The target was a lysozyme from Sphingomonadales, possibly a single domain of it: MPAKKPYSRYRLNRTLIFDAVRRLRGRGFRQSEVDALDDAIDAAQRQKSDTSGAQADALSEQGDTIGSESDTLGRNVDASALSPLDRVTCGPSVPHIRRSDRKSPRRIGEAGIALIKQFEGCAQLRRDGLVGAYPDPGTGGDPWTIGWGATGIDDQTGLGERIGPATVWTQDQCDARLARDLERYAAEVAHAIGSAPTTQGQFDALVSFHYNTGAIHKATLTKKHKAGDYAGAVAEFARWKHAGGRVLKGLVRRRAEEAKLYASG

The starting binder was a 118-residue nanobody (VHH): EVQLVESGGGLVQPGGSLTLSCAASGSTIRTYDLAWYRQAPGKKRELVAGIFYDGSAYYADSVKGRFTISRDNAKNSVYLQMNSLRAEDTAVYYCAVRPGRGPDAYHWGQGTLVTVSS

The site combined target helices, bearing R184, Y185, E188, Y211 and N212, with loops around P143, I153 and A243. The binder's CDR1 met target R184 and E188, CDR2 lay mainly against the P143 and I153 loops, and CDR3 ran along Y211 and N212 toward A243. Numbering is sequential along each chain, not by an antibody scheme. All structures and binding effects here came from computation rather than experiment.

D33N+P99G+P103G had far lower predicted affinity than the starting design, the first incumbent. The binder's prolines had rested on target G214 and A243, and the mutant could not be placed reliably. Glycines may have left CDR3 too flexible.

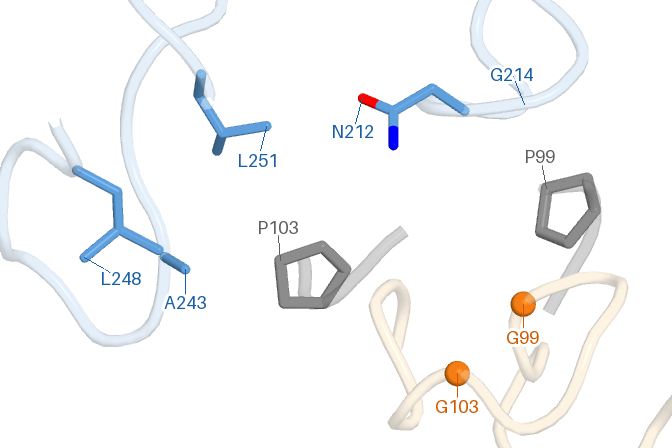
P99G+P103G overlaid on the incumbent's pose, with old side chains gray, new ones orange and target residues, including G214 and A243, blue. In every panel, a dashed line is a polar contact in that particular model; a bond that most other predictions lack is treated as absent in the text.

With D54N+G102L+P103A, predicted affinity decreased sharply. Binder D54 and G102 had hydrogen-bonded to the backbones of target I153 and N212, respectively. No trustworthy pose emerged to show which swap did the harm.

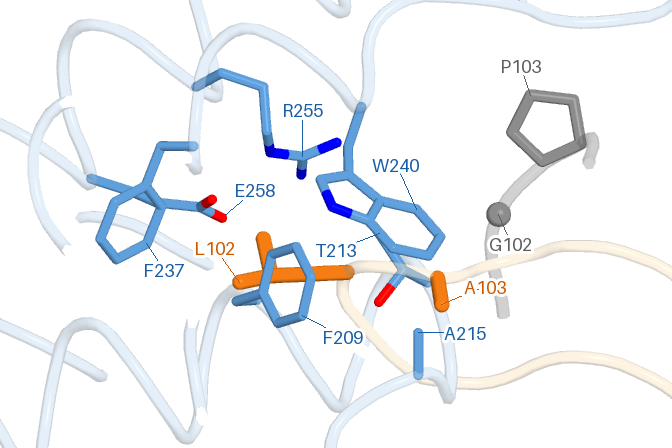
G102L+P103A overlaid on the incumbent's pose near target F209, T213 and W240.

Y53D+D104M+A105Q also gave much lower predicted affinity. Binder Y53 had lain against target R184, and binder D104 against target H242 and A243. The mutant's placement was uncertain, so losing that packing was only a possible cause.

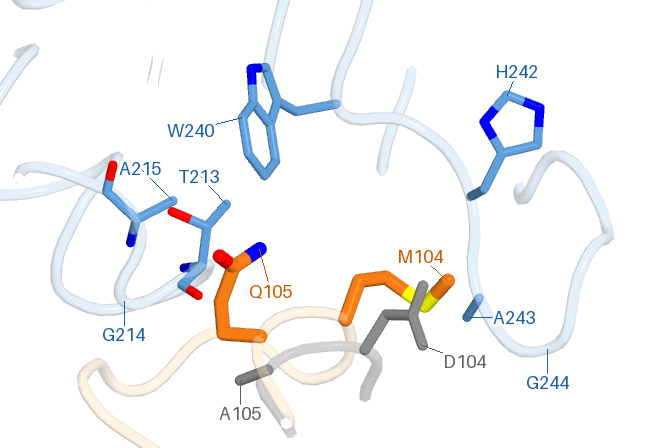
D104M+A105Q overlaid on the incumbent's pose near target T213, H242 and A243.

Predicted affinity was lower for F52S+P99N. Binder F52 had covered target P143, T151 and G152, whereas the small serine found no lasting partner. In a shifted pose, binder N99 hydrogen-bonded to target Y185 and E188, apparently too little to repay the lost packing.

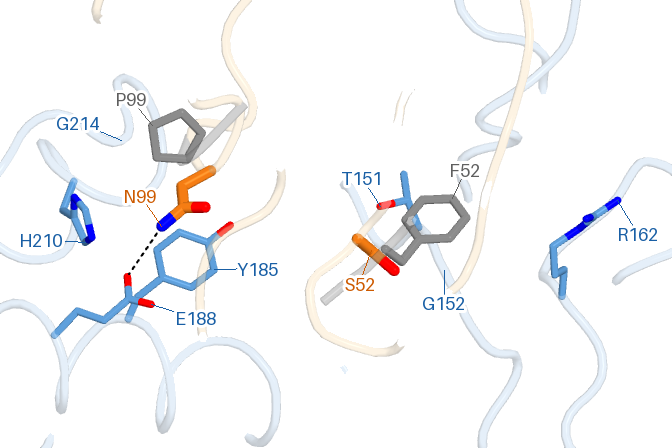
F52S+P99N beside target T151, G152, Y185 and E188.

P99G+D104T decreased predicted affinity greatly. It replaced the side chains that had met target G214, H242 and A243, and left no dependable pose. Glycine may again have loosened the loop, though its effect was not isolated.

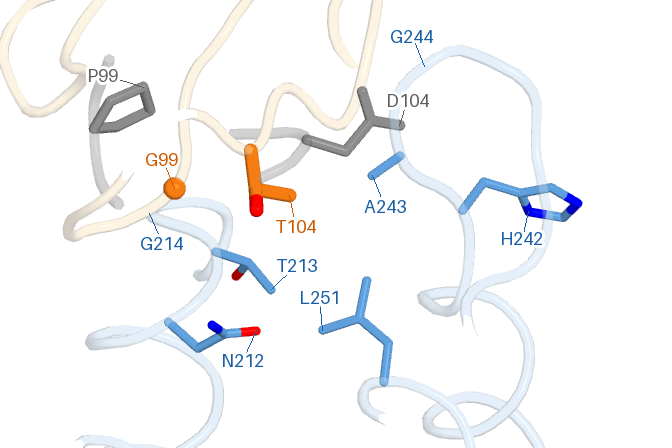
P99G+D104T with target G214, H242 and A243.

For F52N+Y53F+D104V, predicted affinity was far lower. The pose moved, and binder F53 still leaned on target R184, but binder N52 only grazed target T151 and the valine had no consistent contact. Lost packing in both CDR2 and CDR3 was a plausible cause.

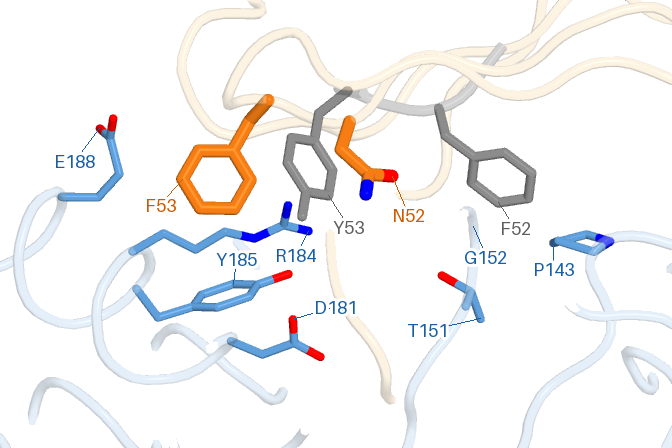
F52N+Y53F beside target P143, T151 and R184.

R30S+F52L increased predicted affinity and became the incumbent. Binder position 30 had no stable contact before or after, while the leucine settled on target I153 instead of the phenylalanine's patch. As the binder shifted, its D33 formed a salt bridge with target R184, its Y37 met target D142, and its K44 bonded to the backbone of target G140. The gain may have come from this reseating.

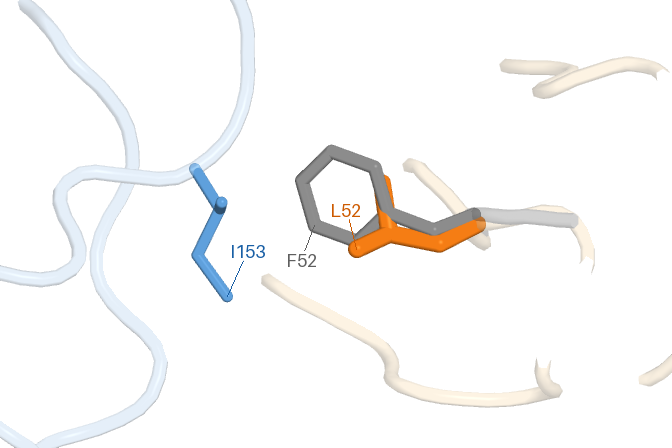
F52L beside target I153, with the old binder overlaid on the new pose.

Adding D33E+Y58Q made predicted affinity much lower. Binder E33 kept the salt bridge to target R184, but where binder Y58 had spanned target G152, I153, G160 and R162, glutamine reached only I153. A backbone bond between binder Y59 and target G160 also disappeared. This glycine-rich surface probably suited a flat ring better than a flexible amide.

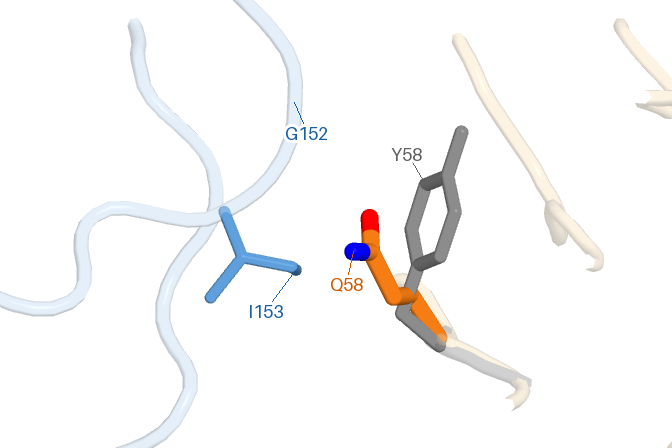
Y58Q beside target G152 and I153, with the old binder overlaid on the new pose.

Y53Q+P99S+D104L brought a large decrease in predicted affinity. Binder Q53 stayed on target R184, but serine lost the proline's backbone hydrogen bond to target Y185, and leucine traded a bond to target G244 for packing against W240. The pose moved, and binder D33 lost its salt bridge.

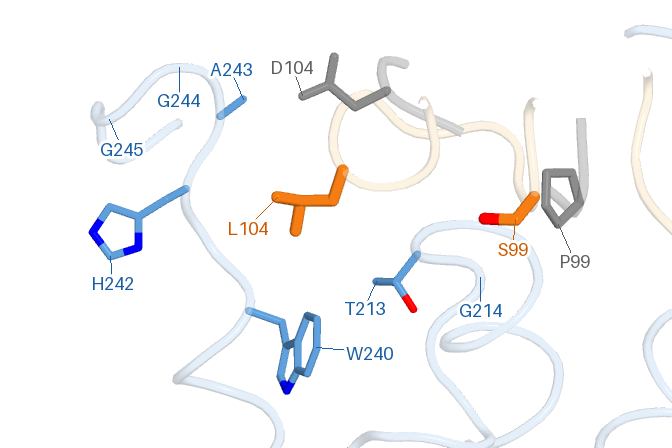
P99S+D104L near target G214, W240 and G244.

Predicted affinity was higher with L52A+P99L+G102I, which became the incumbent, carrying R30S along. Binder I102 kept the backbone bond to target N212 and added packing against N212, T213 and L251, plausibly filling space that glycine had left empty. Binder L99 preserved the proline's contacts, while A52 only brushed target I153. In the adjusted pose, binder T31 bonded to target E188 and binder Y32 lay against target Y185 and E188, although the salt bridge to R184 was lost. No swap could be credited alone.

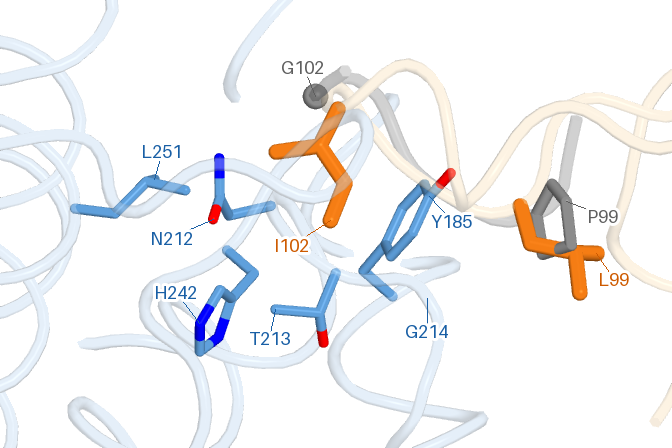
P99L+G102I among target Y185, N212, T213, G214 and L251.

Y53D+S56V+A105T had far lower predicted affinity than this new incumbent. Yet binder D53 formed salt bridges with target R180 and R184, the valine met target I153, and the threonine met target T213. These contacts did not explain the decrease.

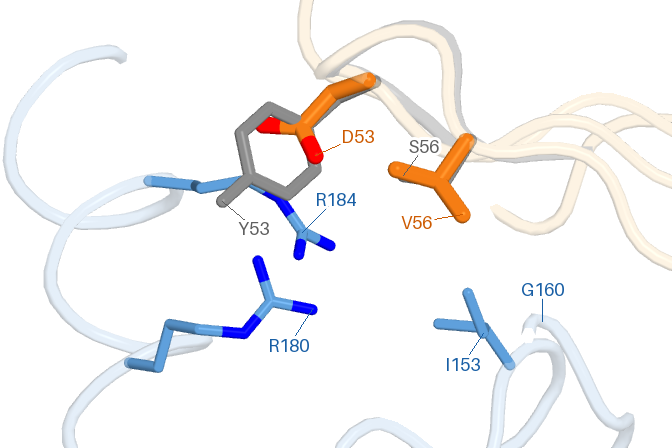
Y53D+S56V beside target I153, R180 and R184.

With Y53D+P103V+D104M, predicted affinity again decreased steeply. The swaps removed the ring lying on target R184 and the carboxylate bonded to the backbone of target G244. Either loss could have mattered, but the mutant had no reliable pose to inspect.

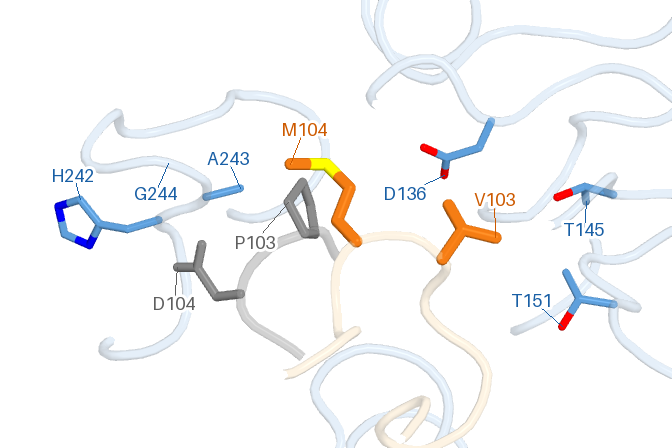
P103V+D104M overlaid on the incumbent's pose near target H242, A243 and G244.

G100M+R101V left predicted affinity far lower. Binder R101 had fitted against target E120, G149, Y211 and N212, hydrogen-bonding to Y185, Y211 and the G149 backbone. Valine lacks that reach and polarity, and methionine may have crowded the loop. The mutant could not be positioned with confidence.

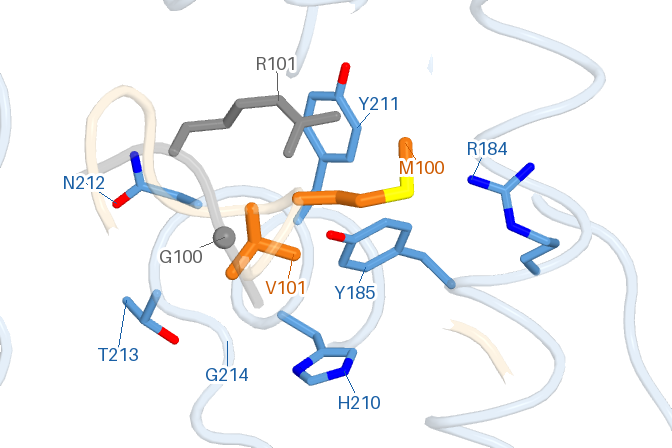
G100M+R101V overlaid on the incumbent's pose near target Y185, Y211 and N212.

Predicted affinity decreased with L99Q+D104Q. Binder Q99 kept its backbone bond to target Y185 but came off G214, and binder Q104 bonded to the backbone of target H242 instead of G244. Binder R101 and I102 both lost some packing as the pose shifted, suggesting a less snug CDR3.

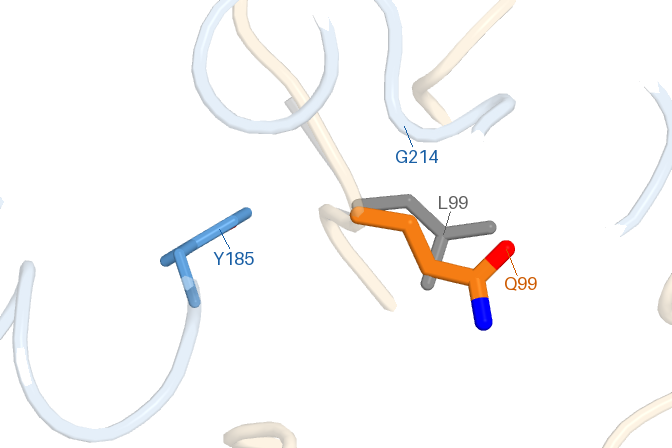
L99Q beside target Y185 and G214.

D33K+Y53V+A57V gave much lower predicted affinity. Binder D33 and A57 had only skimmed the target, while Y53 had rested on target R184. No credible pose remained; losing the ring or bringing a positive charge near that arginine might have been responsible.

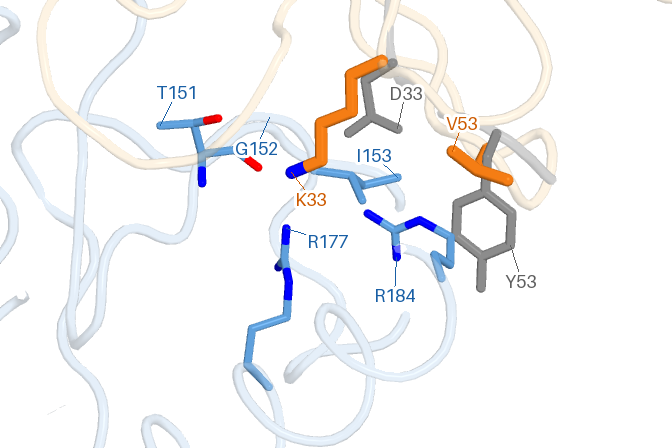
D33K+Y53V overlaid on the incumbent's pose near target T151, I153 and R184.

Y32T+R98Q+L99Y left predicted affinity about unchanged, and the incumbent stayed. Binder T32 lost the tyrosine's contacts with target Y185, E188 and H210, and binder Q98 lost a hydrogen bond to target T151, while Y99 kept the leucine's contacts. A shift in pose restored the salt bridge between binder D33 and target R184, perhaps helping to offset the losses.

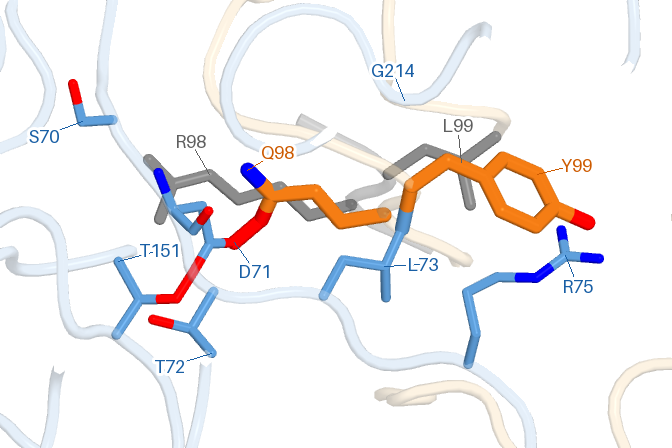
R98Q+L99Y with target residues including T151 and G214.

For Y32K+R101L, predicted affinity was far lower. In a shifted pose, binder K32 gained a salt bridge with target E188. Binder L101 kept the backbone bonds to target Y211 and N212 and some packing, but lost arginine's side-chain hydrogen bonds. Since another mutant had tolerated losing Y32, the missing arginine was the likelier cause.

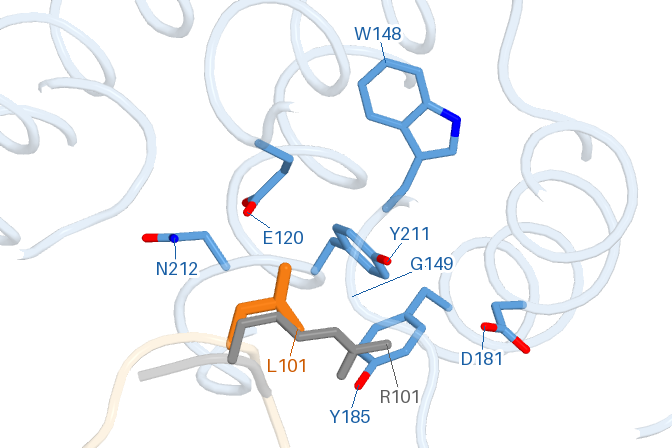
R101L among target E120, G149, Y185, Y211 and N212.

The best design overall carried R30S+F52A+P99L+G102I, with a confidently modelled interface and far higher predicted affinity than the start: EVQLVESGGGLVQPGGSLTLSCAASGSTISTYDLAWYRQAPGKKRELVAGIAYDGSAYYADSVKGRFTISRDNAKNSVYLQMNSLRAEDTAVYYCAVRLGRIPDAYHWGQGTLVTVSS

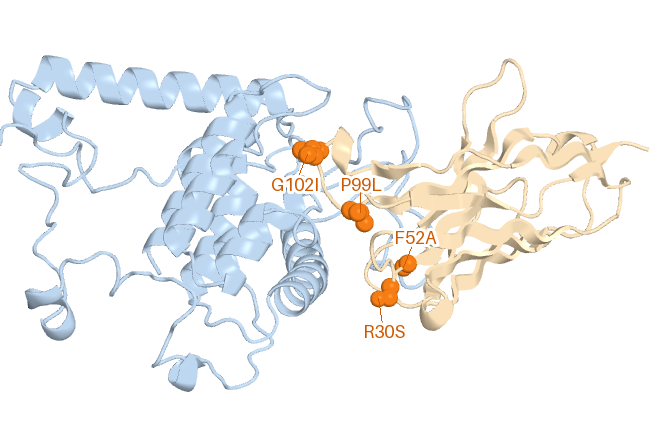
The whole final complex, with the target pale blue, the binder pale orange and side chains that differ from the start as orange spheres.

Against this target, the predictions favored a CDR3 whose backbone paired with target Y211 and N212, with arginine at binder position 101 supplying a long, hydrogen-bonding side chain. They favored isoleucine at 102, against target T213 and L251, although a mutant with leucine there fared badly. Binder position 99 did best with a side chain that covered target G214, as proline, leucine and tyrosine did. Around this core, they favored binder D104 for the target's G244 backbone, and tyrosines at binder 53 and 58 for target R184 and the I153 loop. Binder position 52 could be as small as alanine.

Predicted affinity was lower whenever binder Y53, Y58, R101 or D104 was replaced, or position 99 became glycine, serine or an amide, and new salt bridges did not rescue such mutants. Because every mutant combined swaps, these preferences remained inferences about individual positions.